Sequence edits in a minibinder against a Streptomyces DksA C4-type domain-containing protein

Target sequence: MLAVSERVTGLNGAPDQTIWHKPVGRIVDEWQNIACSAEEGILSPRAKEDVPIRLDRENEAWCPDCLNLHRQQRRATTQEPPR

Starting binder sequence: GLSFPQRVFRKLRQAAREGKGPTIRMPNKHFRILQKEVLRPLREGRDPALFKYVDVDSPDAERNIQRFFEERGFPEKIAKQLGALIVPAIIAAQ

The two are predicted to dock like this:
């Protein structure tokens, strides 16, 4: 799934955390809108990456809402009625 | 050549491309303030007001930039991340 990262700084020597989001639209003026919120986005995102749905690395997670929206979009596409 | 503000803008973009510094989640309303008061002036070669808060020789440079954003209604966590992003870019542009 094409994704954009949010990097959350670890506290007291803890490792940084990466949260993957579903992007909405292109980057404009260093800003990336994200699917989980109409009111928030990510400043100065890194390049978008093709990230597997099943993560097996520590310190990475999907934003639950972005993942749910991705799954809803796939279900709607496969369940579109003929006619 | 590029002016000093434009070099700062390029260092911010370079840091993001290289995966250095925070990628910051924030409300659209705060981004619009950041765009108007910081990013647009930098890109266009004008000094943003935050330059008056920067003393790169001071150990307090990041805290001073944090204060600049807090005075503009940014939450402390976001303002701190912006200090950690912007001060290194200013240093690198010198």
């Amino acid at each position: 799934m094409l994704a954009v990262s949010e990097r959350v700084t670890g506290l007291n020597g803890a490792p940084d955390q990466t949260i993957w989001h579903k992007p909405v639209g292109r980057i404009v003026d260093e800003w990336q809108n994200i699917a989980c919120s109409a009111e928030e986005g990510i400043l100065s995102p890194r390049a978008k990456e093709d990230v597997p749905i099943r993560l097996d690395r520590e310190n990475e997670a999907w934003c639950p809402d972005c993942l749910n929206l991705h799954r809803q979009q796939r279900r709607a596409t496969t369940q579109e009625p003929p006619r | 050549g590029l002016s000093f503000p434009q070099r700062v803008f390029r260092k911010l973009r370079q840091a993001a491309r290289e995966g250095k510094g925070p990628t910051i989640r924030m409300p659209n309303k705060h981004f619009r303030i950041l765009q108007k008061e910081v990013l647009r002036p930098l890109r266009e070669g004008r000094d943003p007001a935050l330059f008056k808060y920067v003393d790169v020789d001071s150990p307090d440079a990041e805290r001073n930039i944090q204060r600049f954003f807090e005075e503009r209604g940014f939450p402390e966590k976001i303002a701190k991340q912006l200090g950690a992003l912007i001060v290194p870019a200013i240093i690198a542009a010198q």

All structures and binding effects described here were inferred by computation, and none was observed experimentally.

1. Leu85Asn was predicted to leave binding essentially unchanged, so the starting design remained the template, the best design so far and the basis for the next edit. Leu85, in the binder's fifth helix, only grazed the target's Leu43, and the polar asparagine made no lasting contact. Little appeared to depend on this marginal hydrophobic contact.

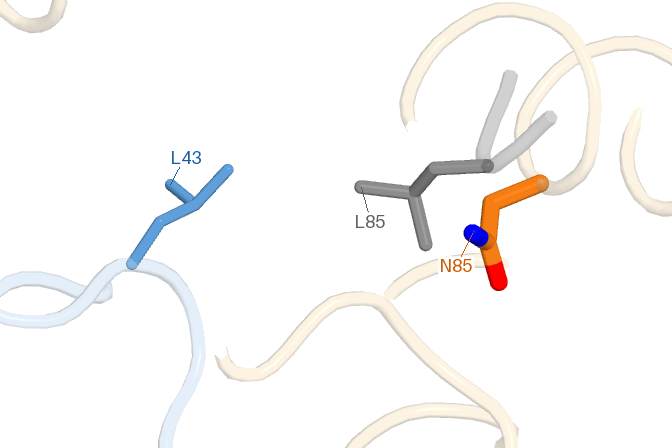
Leu85Asn beside the target's Leu43, with the old side chain in gray, the new one in orange and target residues in blue. Each close-up shows one of several predicted models, with close polar atoms joined by dashes; the text counts only contacts that most of the models share.

2. Ile24Tyr was predicted to weaken binding and was discarded. Ile24, in the binder's strand, met the target's Leu43 through both a backbone hydrogen bond and side-chain packing. Tyrosine kept the bond but lost the packing, and new contacts from its neighbours to the target's Arg7 and Ile42 did not compensate. A compact aliphatic side chain probably fitted against the leucine better than a long aromatic one.

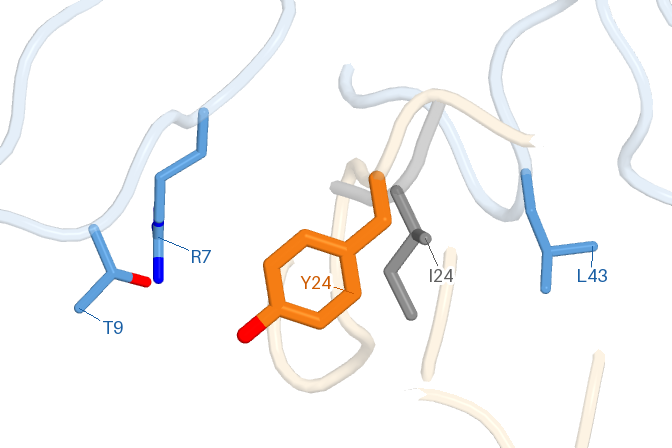
Ile24Tyr with the target's Arg7, Thr9 and Leu43.

3. Leu85Val made no appreciable difference to predicted binding, and the template stood. The shorter valine gave up the faint contact with the target's Leu43. Since a polar and a hydrophobic replacement had fared alike, binder position 85 seemed peripheral to the interface.

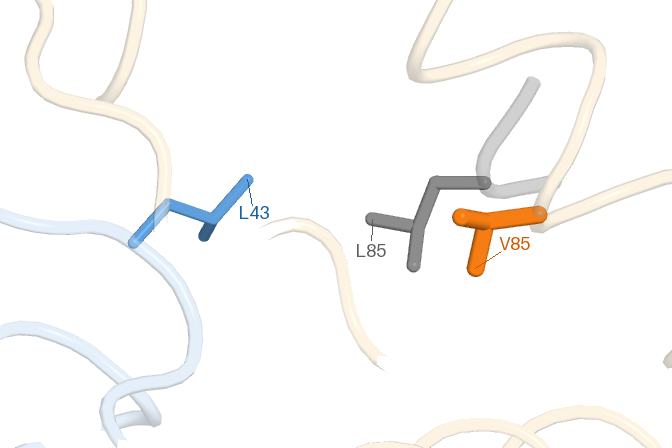
Leu85Val near the target's Leu43.

4. Asp55Phe was predicted to be neutral for binding and was not retained. Neither the aspartate nor the phenylalanine in this binder loop engaged the target consistently, so exchanging a charge for an aromatic ring offered the interface nothing.

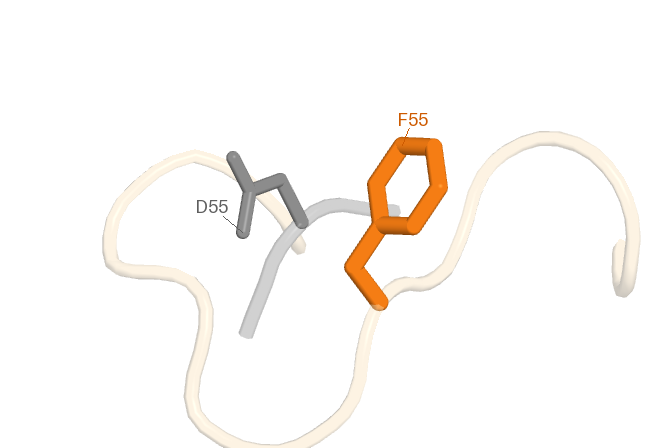
Asp55Phe, with no target residue close enough to be drawn.

5. Met26Tyr/Leu34Gln was predicted to weaken binding greatly, and both edits were dropped. In the binder's strand, Tyr26 preserved the methionine's contacts, lying against the target's Trp31 and Leu43 and sharing a backbone hydrogen bond with Gly41. In the second helix, however, Gln34 only brushed the target's Leu43, against which Leu34 had rested, and the binder's Ile24 also lost its packing there. A polar amide may have suited this hydrophobic patch poorly, or the rigid tyrosine may have crowded it; the trial could not separate the two effects.

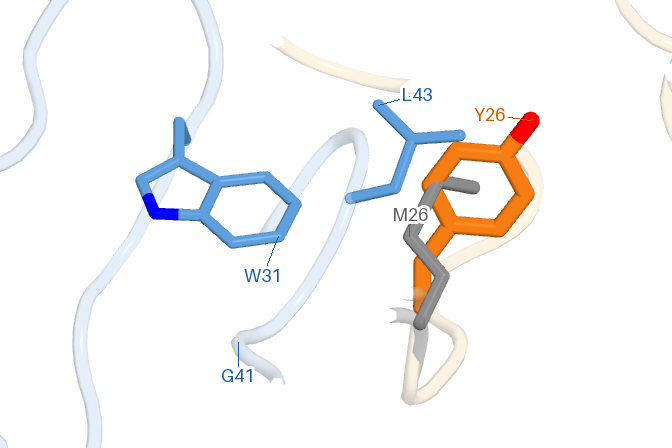
Met26Tyr with the target's Trp31, Gly41 and Leu43.

6. With Gly19Asp/Asn28Tyr, predicted binding stayed about level, and the template was kept. In a binder loop, Asp19 replaced the glycine's backbone hydrogen bond to the target's Arg46 with a salt bridge and packing against that residue. In the second helix, Tyr28 kept the backbone hydrogen bond to the target's Glu39 and reached Trp31, but gave up the asparagine's packing with Glu39 and its bond to the Ala38 backbone. The gains and losses may have cancelled.

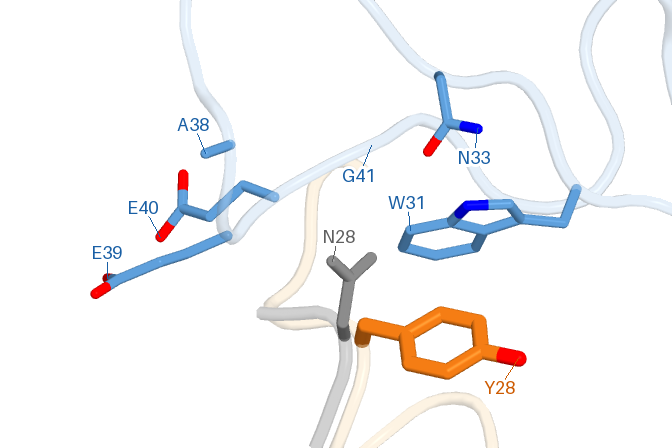
Asn28Tyr with the target's Trp31, Asn33 and Ala38 to Gly41.

7. Phe31Leu/Leu34Ile lowered the predicted binding strength and was set aside. Both positions lay in the binder's second helix. Phe31 had spanned the target's Asp29, Trp31 and Leu43, whereas the smaller leucine reached only Trp31. Ile34 still met the target's Leu43, and elsewhere the binder's Ala16 lost contact with Ser44. Poorer coverage of the hydrophobic patch was a plausible cause, although isoleucine, which is less suited to helices than leucine, could also have contributed.

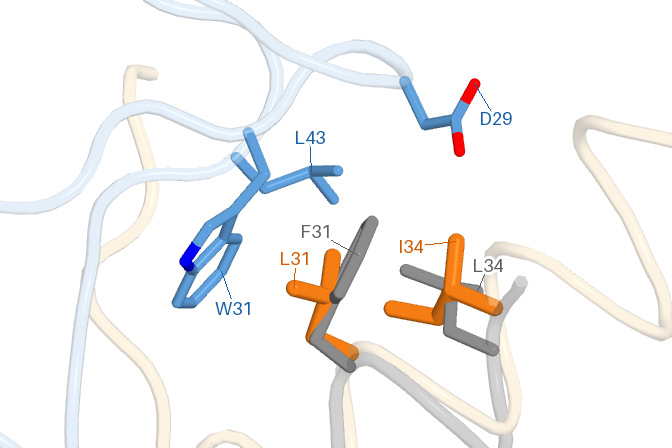
Phe31Leu/Leu34Ile with the target's Asp29, Trp31 and Leu43.

8. Leu34Phe was predicted to strengthen binding, and this variant became the template. Phenylalanine lay against the target's Leu43, as leucine had, while the binder's Phe31 lost its contact with Asp29. No new partner accounted for the gain. The larger ring may have filled the space beside the target's Leu43 more completely, an interpretation consistent with the poorer results of the variants carrying glutamine or isoleucine here, though each of those had a second edit.

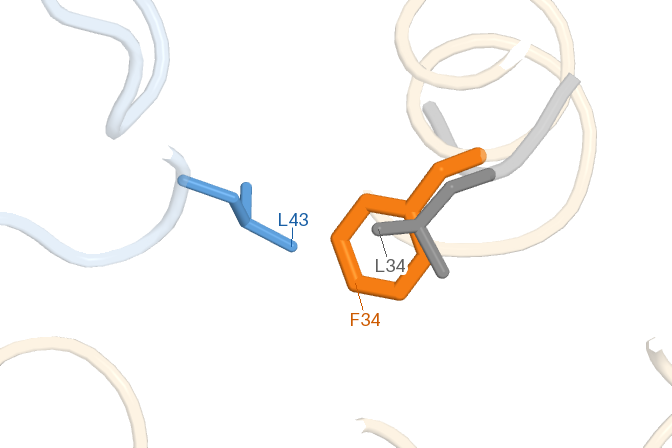
Leu34Phe beside the target's Leu43.

9. Arg25Tyr was predicted to weaken binding and was not carried forward. In the template, Arg25 extended from the binder's strand to form salt bridges with the target's Glu6 and Glu40, and lay against Glu6 and Ile34. Tyrosine touched all of these as well as the target's His21, and hydrogen-bonded to Glu40, but could not form salt bridges. Between these acidic residues, positive charge appeared to be worth more than broader contact.

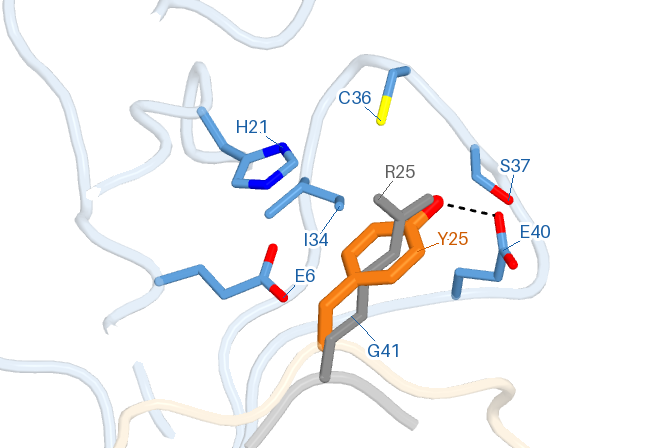
Arg25Tyr with the target's Glu6, His21, Ile34 and Glu40 among the surrounding residues.

10. Arg43Val had little effect on predicted binding, leaving the template as it was. The edit removed a salt bridge between the binder's second helix and the target's Asp29, and valine made no contact in its place. The binder's Asn28 gained a hydrogen bond to the backbone of the target's Glu39. Unlike the salt bridges of Arg25, this one seemed dispensable.

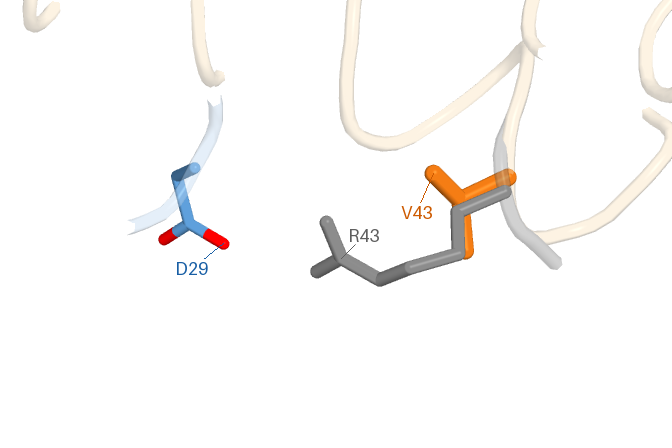
Arg43Val near the target's Asp29.

11. Weaker binding was predicted for Ile24Met/Pro27Val, and neither strand edit was kept. Met24 retained both the backbone hydrogen bond and the packing with the target's Leu43. Val27 settled against the target's Glu40, where proline had only skimmed Trp31, Glu39 and Glu40. The binder's adjacent Asn28, however, lost its bond to the Ala38 backbone and its packing with Glu39. Replacing isoleucine and proline with more flexible residues may have loosened the strand, but neither edit could be singled out.

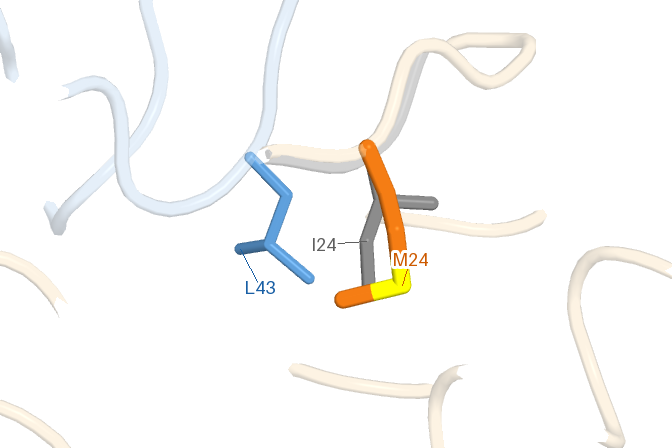
Ile24Met beside the target's Leu43.

12. Ala16Asp/Thr23Tyr was predicted to weaken binding and was rejected. Ala16, in the binder's first helix, had lain lightly along the target's Ser44 to Ala47. Aspartate gained packing with Pro45 and hydrogen bonds with Arg46, but brought its negative charge close to the target's Glu30. In the following loop, Thr23 had bonded to the backbone of the target's Ser5 and Arg7; tyrosine kept a backbone bond with Arg7 and lay against Glu6, Arg7, Ser44 and Arg46. The binder's Gly19 and Gly21 both lost their hydrogen bonds to Arg46, although Gly19 gained one to Arg7. Charge repulsion and disturbance of the loop were both possible causes.

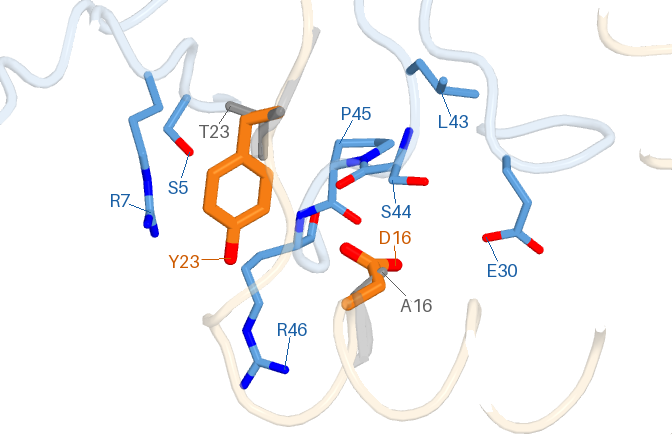
Ala16Asp/Thr23Tyr with the target's Ser5, Arg7, Glu30 and Leu43 to Arg46.

13. Ala16Leu/Gln35Arg was predicted to strengthen binding, and both edits joined Leu34Phe in the template. Leu16 nestled against the target's Glu30, Leu43 and Ser44, and its backbone hydrogen-bonded to Ser44. In the second helix, Arg35 only grazed the target's Asp29, to which glutamine had hydrogen-bonded. The salt bridge with the target's Glu30 passed from the binder's Arg13 to Arg17, while Gly19 and Gly21 gained backbone bonds to the target's Arg7, Gly21 leaving Arg46. The contacts suggested that leucine extended the hydrophobic cover of Leu43 without the repulsion an aspartate would bring, but neither edit was tested alone.

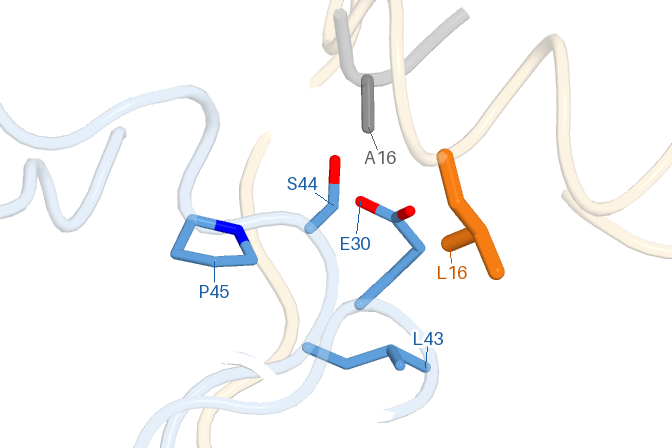
Ala16Leu with the target's Glu30, Leu43, Ser44 and Pro45.

14. Met26Lys was predicted to weaken binding severely and was discarded. Methionine had lain against the target's Trp31 and Leu43 while its backbone paired with Gly41. With lysine, the binder could not be placed reliably on the target, so no new contacts could be assigned. Burying a charge in this patch was probably costly. Together with the tyrosine variant, the result suggested a site suited to a flexible, nonpolar side chain.

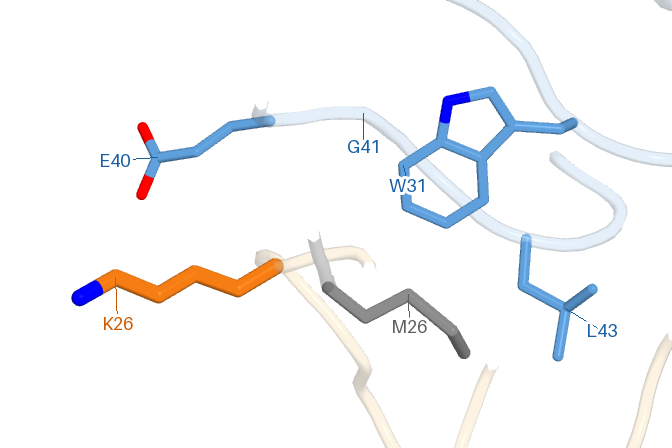
Met26Lys with the target's Trp31, Glu40, Gly41 and Leu43.

15. Asn28Gln left predicted binding much the same and was not adopted. The binder's asparagine had hydrogen-bonded to the target's Asn33 and the Ala38 backbone, and rested against Glu39 and Glu40. Glutamine traded these contacts for packing with Trp31, while the binder's Arg25 and Pro27 took up contact with Glu40. As with tyrosine at this position, the backbone bond to Glu39 survived, which suggested that the side chain itself could vary.

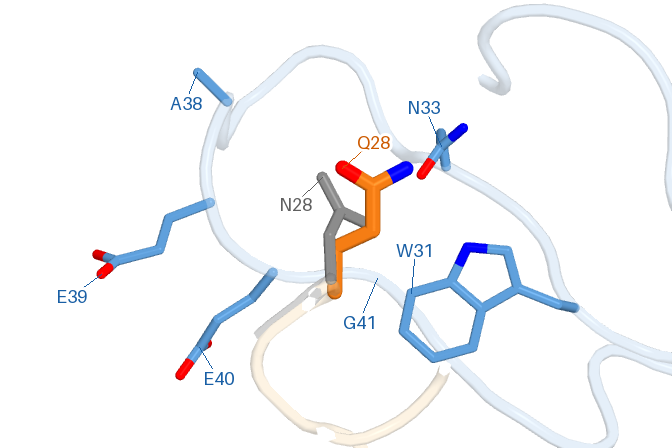
Asn28Gln with the target's Trp31, Asn33 and Ala38 to Gly41.

16. For Leu39Ile, no clear change in binding was predicted, and the template held. Leu39, in the binder's second helix, had only a glancing contact with the target's Asp29, and isoleucine had none. The binder's Arg35 formed a salt bridge with Asp29 without evident benefit, again suggesting that charge pairing there mattered little.

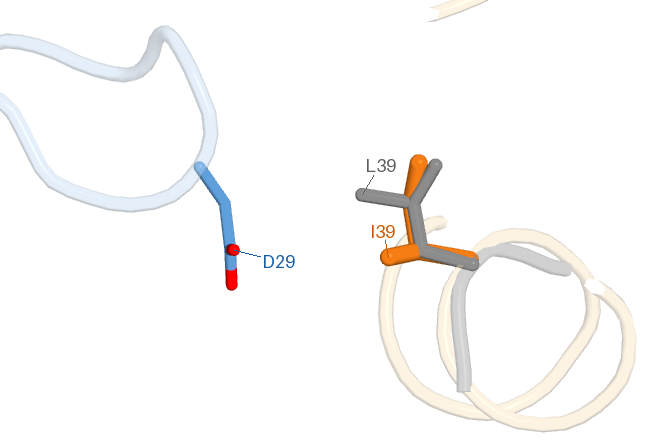
Leu39Ile near the target's Asp29.

17. Asp55Phe, now made on the current template, was predicted to be neutral for binding and was left out. The edits adopted since trial 4 had not brought this binder loop position into contact with the target, and the ring again found no partner.

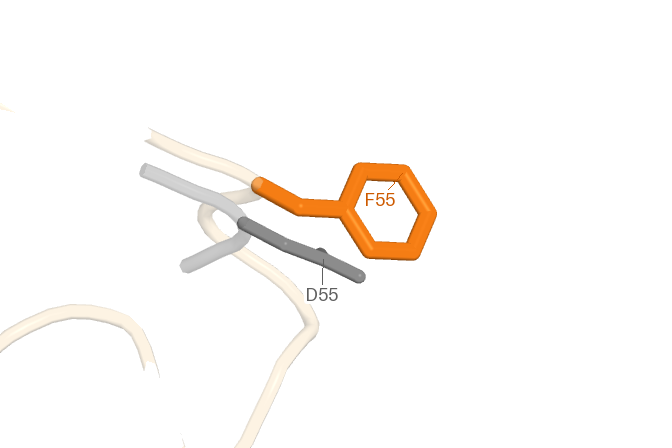
Asp55Phe, shown without target residues because none lies close enough.

18. Asp55Phe/Ala61Ser was predicted neither to strengthen nor to weaken binding appreciably, and was not kept. Position 61, in the binder's fourth helix, stayed clear of the target as either alanine or serine, as did position 55 in both its forms.

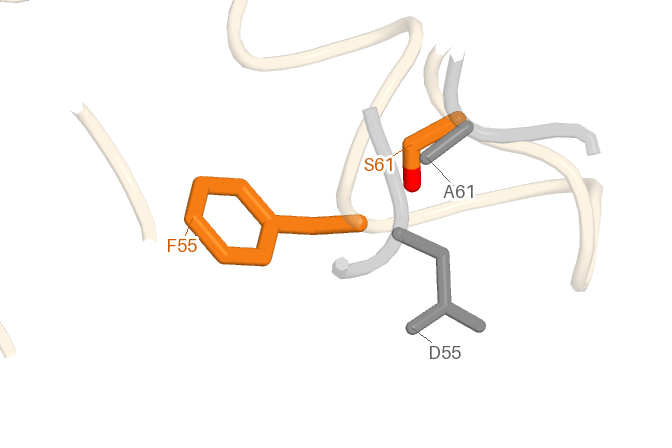
Asp55Phe/Ala61Ser, with the old binder laid onto the new pose and no target residue close enough to be drawn.

The best design overall was the template from trial 13, carrying Ala16Leu/Leu34Phe/Gln35Arg. It was predicted to bind far more strongly than the starting design, and its interface was modelled with confidence.

Final binder sequence: GLSFPQRVFRKLRQALREGKGPTIRMPNKHFRIFRKEVLRPLREGRDPALFKYVDVDSPDAERNIQRFFEERGFPEKIAKQLGALIVPAIIAAQ

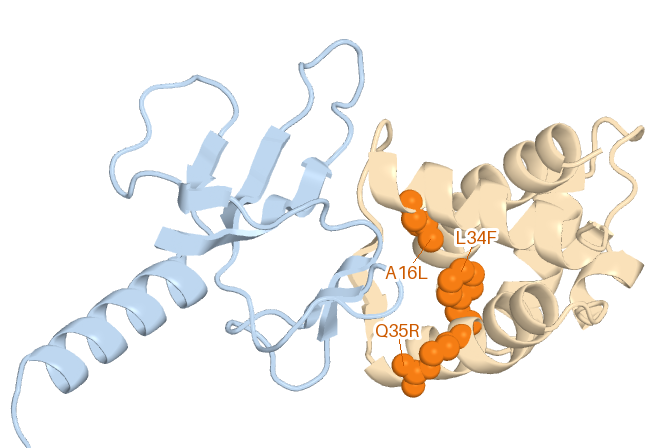
The whole final complex, with the target in pale blue, the binder in pale orange and the side chains that differ from the start as orange spheres.

The predictions favored a binder that covered the target's Trp31 and Leu43 with well-fitting hydrophobic side chains: isoleucine at binder position 24, methionine at 26, phenylalanine at 31 and 34, and probably leucine at 16. Backbone hydrogen bonds from binder residues 24, 26 and 28 to the target's Leu43, Gly41 and Glu39 aligned the strand, and the loop containing Gly19, Gly21 and Thr23 engaged the target's Arg7 and Arg46. A positive charge was favored at binder position 25, between the target's Glu6 and Glu40, whereas salt bridges to Asp29 appeared optional. Binder positions 28, 39, 43, 55, 61 and 85 tolerated the replacements tried.

The predictions argued most clearly against a charge at binder position 26, and also against tyrosine at 24 or 25. On the weaker evidence of paired edits, they disfavored tyrosine at 23 or 26, a smaller residue at 31, a polar or β-branched one at 34, the joint replacement of Ile24 and Pro27, and an acidic residue at 16 facing the target's Glu30.